Mutating a nanobody against a bacterial dehydratase

The target was a putative pterin-4-alpha-carbinolamine dehydratase from bacteria.

Target sequence: MDQDLQHAHCVPCEGGVAPLDAERVGLLLRSLSQWQVAGQAIRREFRFKNFYETMAFVNAVAWISHREDHHPDLELGYNRCVVHYSTHAIGGLSENDFICAARVDALLT

Starting nanobody, numbered sequentially along the chain: DVQLVESGGGLVQAGGSLRLSCAASGFTSSYSYEYWGRQAPGKGREWVSDIGWILGGKYYASSVKGRFTISRDNAKNTLYLQMNNLKPEDTALYYCVKGYRDSGGRKVSVWGQGTQVTVSS

Computed backbone of the complex, before any changes:
């Protein structure tokens, strides 16, 4: 890969761009072992000690979403958060989804 | 800011070849995504080919795979599309697109005006 995912930045991915195929998705997932394909998205469940840690994580994810202008869908509970990334404009996955997933993973390191 | 100018289009008979160029001028960020698209008369835009900056490979739509080759000359800041074994269904306006982050960190898309490719039977 020409650049490490967690240090890359999302770029525009608009209509007319094809979603990544399974081969490209597989290559990008090699460095994101805890993320799984789910339909037209990738997802990962994160678990925490309590609600305060969960919400701190959610706020950090929101900050990444703000800076990258690329937003996940979230499922949130007392001590867990499931993060889903997809690129709705193209009806599938783009490199932006994996960049953001890597940045979210980096929050725990 | 960044401007894209396509060239190399024209009229060619089926089976022929053309090489398209997309010259970029202005500020070019290291964070960019570049691709070729095309639009046939009365149809929507179709992604044709890109060079993945994260993956570092070359990718093609199934309709052109094996016939078209994308390349980039970084010294000239120019993206190329070599089109071989052209078919009438390849007739379209071919355009390049560059997506990048400007100096303020905003996502920006720049589109070229396009170059017409017409393939006669």

All structures and binding effects described here came from computation, not measurement.

The first mutant, G56H in CDR2, was about as likely to bind as the starting nanobody, by the model. Neither glycine nor the larger histidine made lasting contact with the target. The starting design remained the template, the best design so far and the basis for the next mutant.

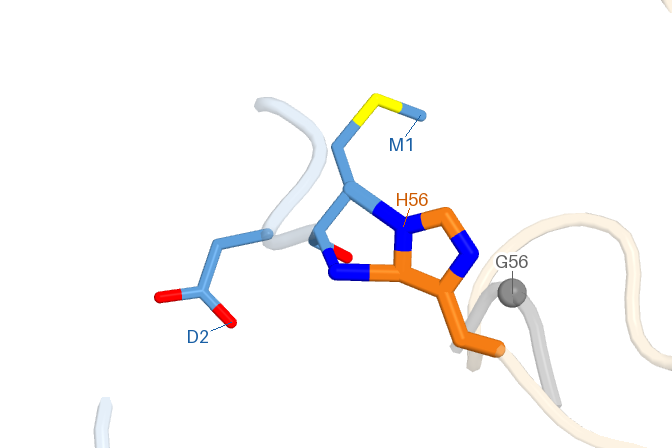
G56H near target Met1 and Asp2, with the old side chain in gray, the new one in orange and target residues in blue. Throughout, dashed lines are the polar contacts of just the one model drawn; some don't hold up in repeat predictions, and the text doesn't count them.

Pairing W53H in CDR2 with Y100F in CDR3 left the predicted chance of binding about the same. Trp53 had rested against target Gln3 and Ala8, whereas histidine only grazed target Glu95, and binder Tyr31 picked up the Ala8 contact. At position 100, either ring just brushed target Val11 and Pro12. Neither mutation was kept.

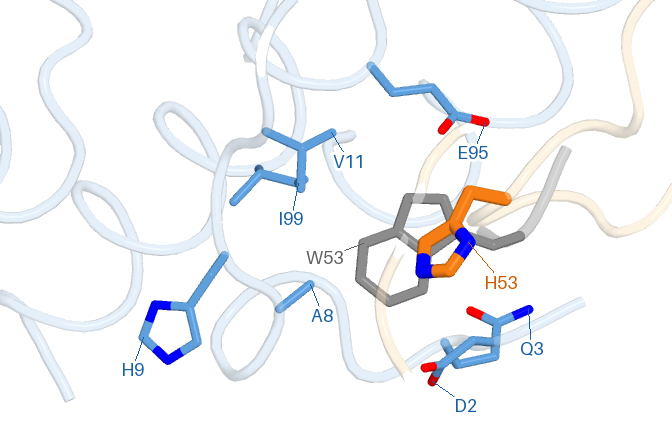
W53H with target Gln3, Ala8 and Glu95.

With D50L in CDR2 and G99Q in CDR3, the model found binding far less likely, and the pair was dropped. Asp50 had formed a salt bridge with target Arg24, while Gly99 had lightly touched target Val11 and Pro12. The mutant could not be placed reliably. Losing the charge, crowding position 99, or both could have been responsible.

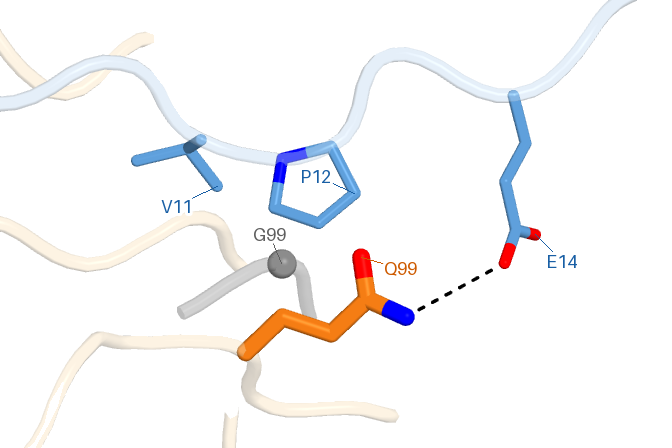
G99Q with target Val11, Pro12 and Glu14.

Y31I in CDR1 made little difference to the modelled likelihood of binding. Tyrosine's packing against target Gln3 and His9 gave way to a faint contact with target Val11, while binder Leu55 reached target Met1. That gain may have offset the loss, and the template kept Tyr31.

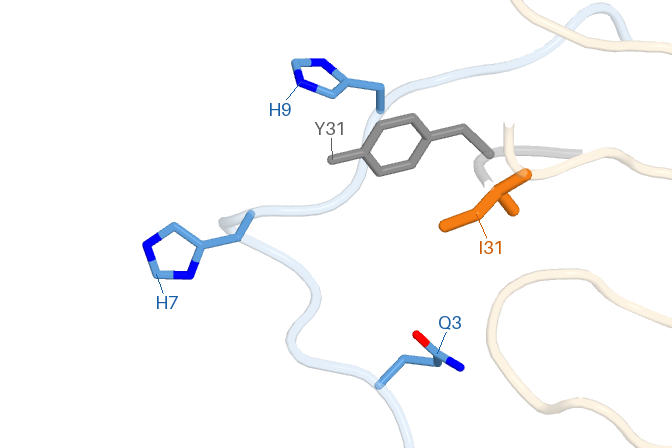
Y31I with target Gln3, His7 and His9.

G99I on its own made the nanobody far less likely to bind, by the model, and was discarded. Glycine had sat just within reach of target Val11 and Pro12, and with isoleucine no dependable complex emerged. A bulky side chain that branches next to the backbone may have fitted poorly against this target loop.

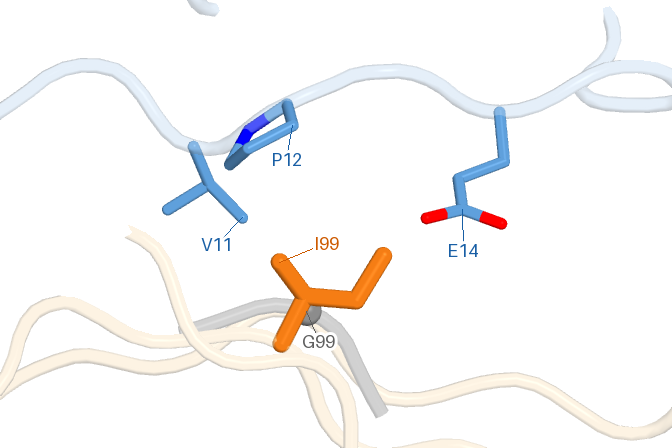
G99I with target Val11, Pro12 and Glu14.

The CDR1 mutant Y33F came out about level with the template in the model and was not adopted. Both rings lay against target Val17, and binder Tyr31 added a contact with target Ala8. The hydroxyl of Tyr33 seemed dispensable, as might be expected beside a nonpolar valine.

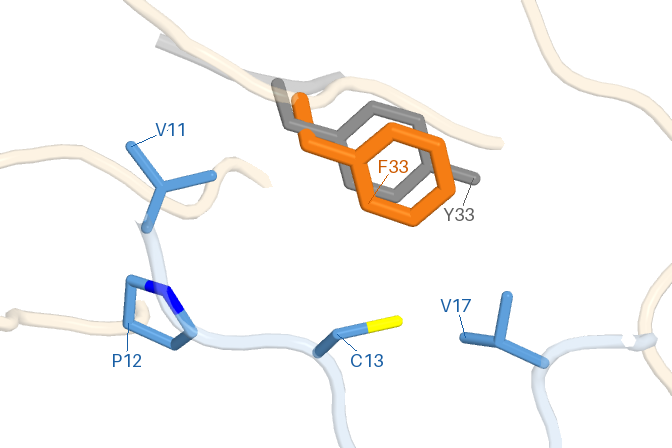
Y33F with target Val11, Pro12 and Val17.

W53F left binding about as likely as before, according to the model. Tryptophan's contacts with target Gln3 and Ala8 were exchanged for a hydrogen bond from the backbone of Phe53 to target Glu95, and binder Tyr31 took over at Ala8. The exchange appeared roughly even, so the template stood.

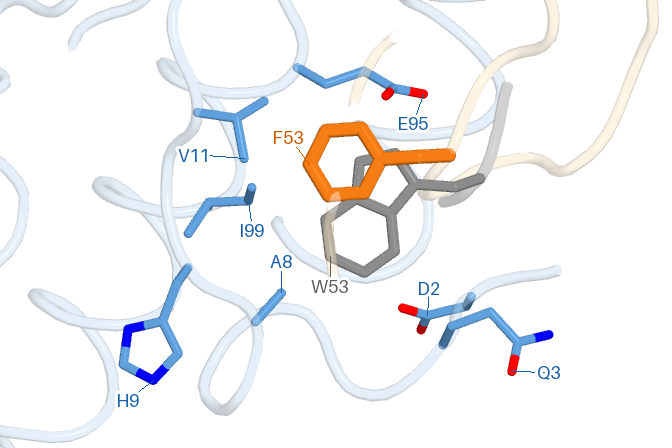
W53F with target Gln3, Ala8 and Glu95.

W53L made the nanobody more likely to bind, by the model, and became the new template. Leucine gave up target Gln3 and Ala8 to settle against target Val11. The backbones of binder Leu53, Ile54 and Leu55 all formed hydrogen bonds to target Glu95, and binder Tyr31 gained one to the backbone of target His9. Replacing a rigid ring with a smaller aliphatic group may have let CDR2 present its backbone amides to the carboxylate.

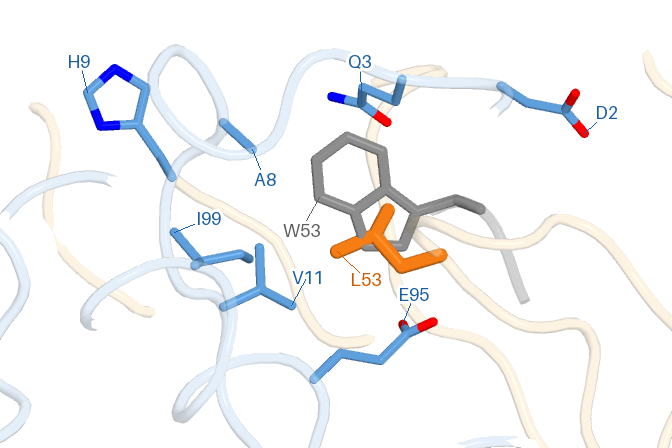
W53L with target Gln3, Ala8, Val11 and Glu95.

L53I lowered the predicted chance of binding relative to this template. Isoleucine retained the backbone hydrogen bond to target Glu95 but lost the packing on target Val11, and binder Leu55 lost its own bond to Glu95. A contact gained between binder Lys107 and target Cys10 apparently did not compensate. Because leucine and isoleucine are isomers, shape probably mattered more than hydrophobicity. Leu53 stayed.

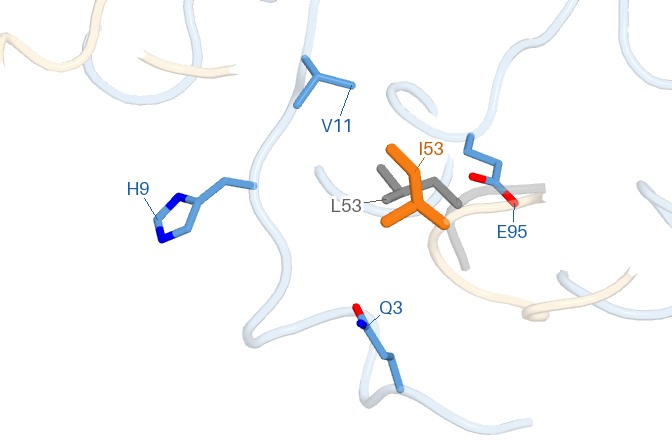
L53I with target Val11 and Glu95.

Two CDR3 mutations, G99A and G104S, together made binding more likely in the model, and both entered the template. Alanine packed against target Val11 and Pro12, which glycine had hardly reached, and binder Lys107 gained contact with target Cys10. Position 104 had no stable target contact before or after. A methyl group filling a small nonpolar gap was a plausible explanation, but neither mutation was tested alone.

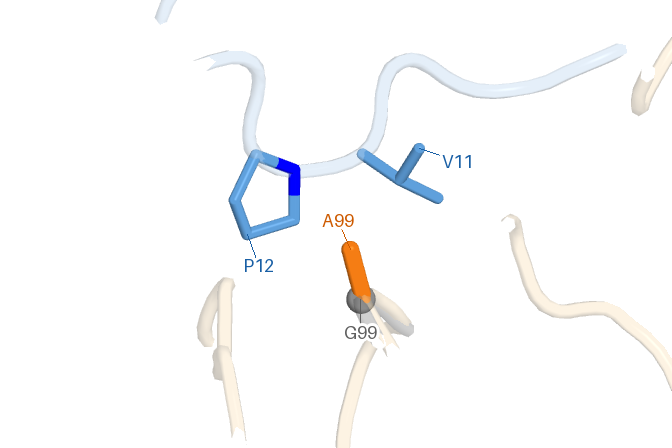
G99A with target Val11 and Pro12.

After A99I, the model rated binding far less likely, so Ala99 was retained. Alanine had nestled against target Val11 and Pro12, but the mutant had no trustworthy placement. This echoed G99I and again suggested that the site could not accommodate isoleucine's bulk so close to the backbone.

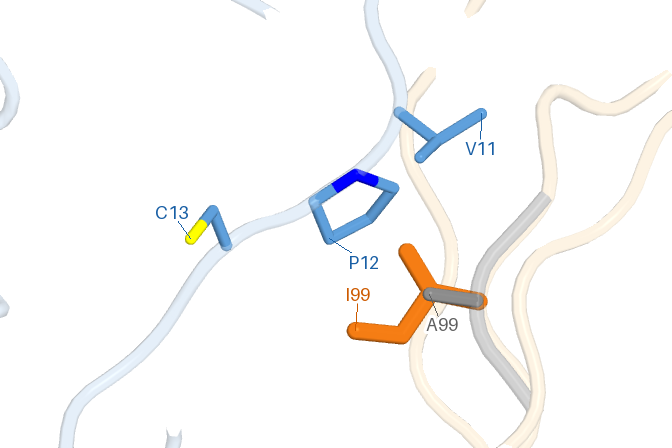
A99I laid onto the template's pose, with target Val11, Pro12 and Cys13.

The CDR3 double mutant V108I and S109W was far less likely to bind, by the model, and was set aside. Val108 had only skimmed target Pro12, whereas Ser109 had hydrogen-bonded to target Glu14. Trading that small hydroxyl group for a large indole could have broken the bond or caused crowding, although no reliable structure emerged and the two effects were not separated.

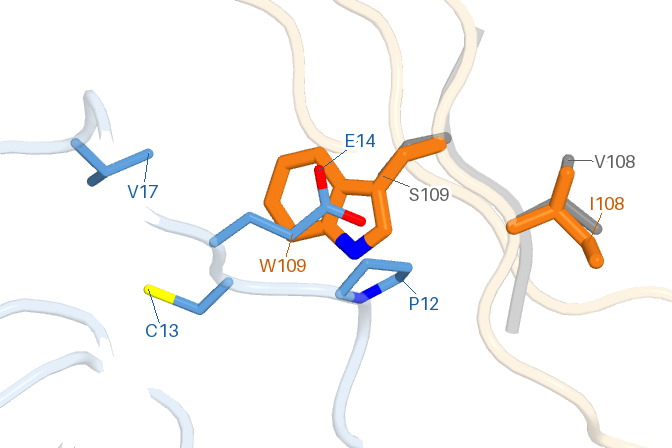
V108I and S109W laid onto the template's pose, with target Pro12 and Glu14.

A99Y reduced the modelled likelihood of binding and was not kept. Tyrosine preserved alanine's contacts with target Val11 and Pro12 and added target Cys13, Glu14 and Val17, so the contacts alone did not explain the decline. Accommodating the ring may have introduced strain. Tyrosine still did less harm than the smaller isoleucine, suggesting that branching mattered as well as volume.

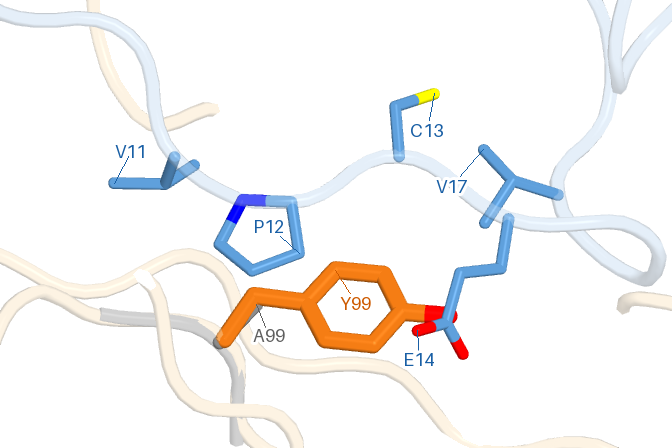
A99Y with target Val11, Pro12, Cys13, Glu14 and Val17.

With L55G in CDR2, binding became more likely by the model, and this mutant took over as the template. Leucine had leaned on target Arg24, Leu27 and Leu28 in a helix and bonded to target Glu95 through its backbone. Glycine lost all of these and merely brushed target Gln3, against which binder Ile54 now packed. The contacts did not readily account for the gain, though glycine's flexibility may have relaxed the loop.

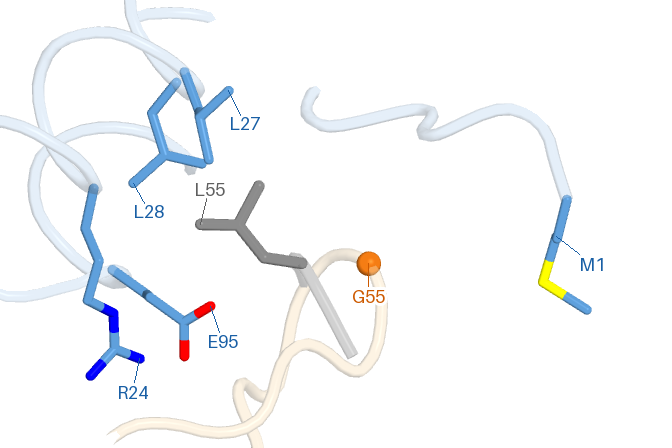
L55G with target Arg24, Leu27, Leu28 and Glu95.

R101W in CDR3 sharply cut the predicted chance of binding and was rejected. Arginine had made a salt bridge with target Glu68 and hydrogen bonds to the backbones of target Cys10, Arg67 and Glu68. The mutant yielded no convincing complex, probably because tryptophan lacks both the positive charge and the spread of hydrogen-bond donors that this network used.

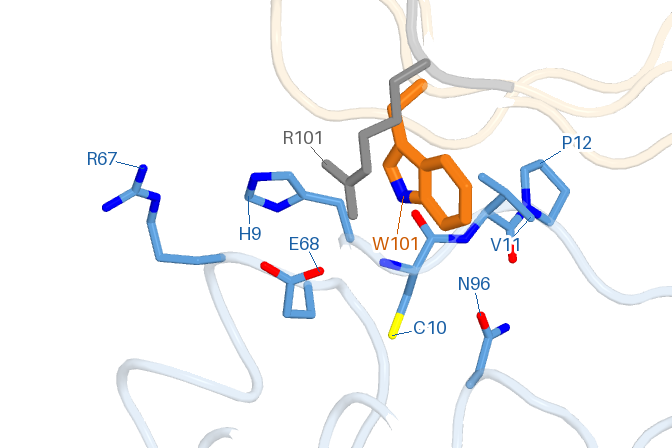
R101W laid onto the template's pose, with target Cys10, Arg67 and Glu68.

Combining Y59E in CDR2 with R101Y left the nanobody far less likely to bind in the model, and the template was unchanged. Tyr59 had lain against target Arg24. Glutamate could in principle pair with that arginine, but the mutant's position was too uncertain to tell. Losing the network around binder Arg101 may have been enough, as R101W suggested, leaving the effect of Y59E unknown.

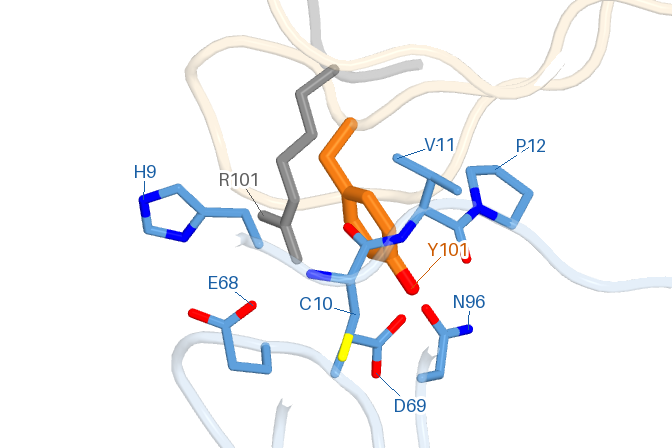
R101Y laid onto the template's pose, with target Cys10, Glu68 and Asp69.

For Y100R, the model judged binding far less likely, and Tyr100 stayed. The tyrosine had made only glancing contact with target Val11 and Pro12, which hardly explained why the mutant found no well-defined position. Since phenylalanine had been tolerated alongside W53H, an aromatic ring here may have supported the shape of CDR3, or a charge may have been unwelcome.

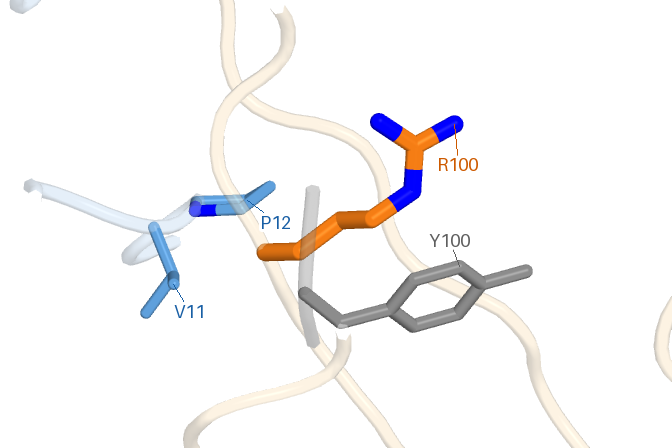
Y100R laid onto the template's pose, with target Val11 and Pro12.

V108M had no clear effect on the predicted likelihood of binding and was not carried forward. Methionine, like valine, scarcely reached target Pro12, although binder Ser109 gained packing there. Position 108 appeared to lie at a tolerant edge of the interface.

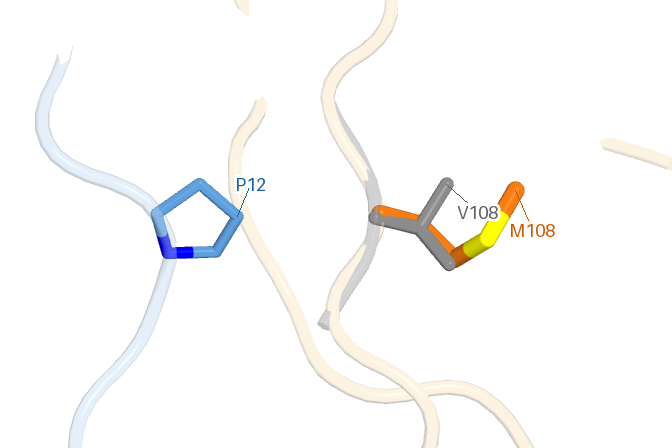
V108M with target Pro12.

The best design overall carried W53L, L55G, G99A and G104S. By the model, it was far more likely to bind than the starting nanobody, with moderate confidence in its predicted interface.

Final sequence: DVQLVESGGGLVQAGGSLRLSCAASGFTSSYSYEYWGRQAPGKGREWVSDIGLIGGGKYYASSVKGRFTISRDNAKNTLYLQMNNLKPEDTALYYCVKAYRDSSGRKVSVWGQGTQVTVSS

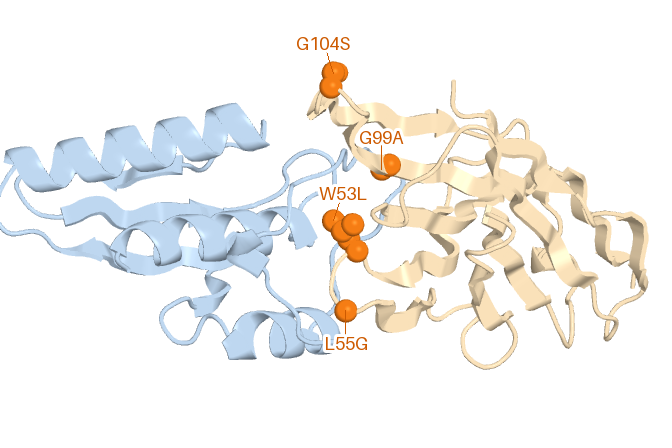
The final complex, with the target in pale blue, the binder in pale orange and side chains that differ from the start as orange spheres.

The predictions favored a binder that combined polar anchors with compact packing along the target loop from His9 to Ala18. The best-supported anchor was binder Arg101, whose charge and donors suited target Glu68 and the nearby backbone. Binder Asp50 paired with target Arg24, and binder Ser109 with target Glu14; both looked worth preserving, though each was changed only in a double mutant. Binder Lys107 at target Glu68 and Asp69, binder Tyr35 and Trp47 at target Val17, binder Tyr59 at target Arg24, and binder Ile54 among target Leu5, Leu28 and Ile99 also carried the interface, without being tested individually.

In the binder's CDR2, the model preferred leucine at 53, reaching target Val11 while the backbone bonded to target Glu95, and glycine over leucine at 55. In CDR3, it favored alanine at 99, introduced together with Ser104, and an aromatic ring at 100. Binder positions 31, 33, 56 and 108 tolerated the single mutations tried. The predictions argued against isoleucine at 53, bulky residues and especially isoleucine at 99, arginine at 100, and aromatic replacements for Arg101.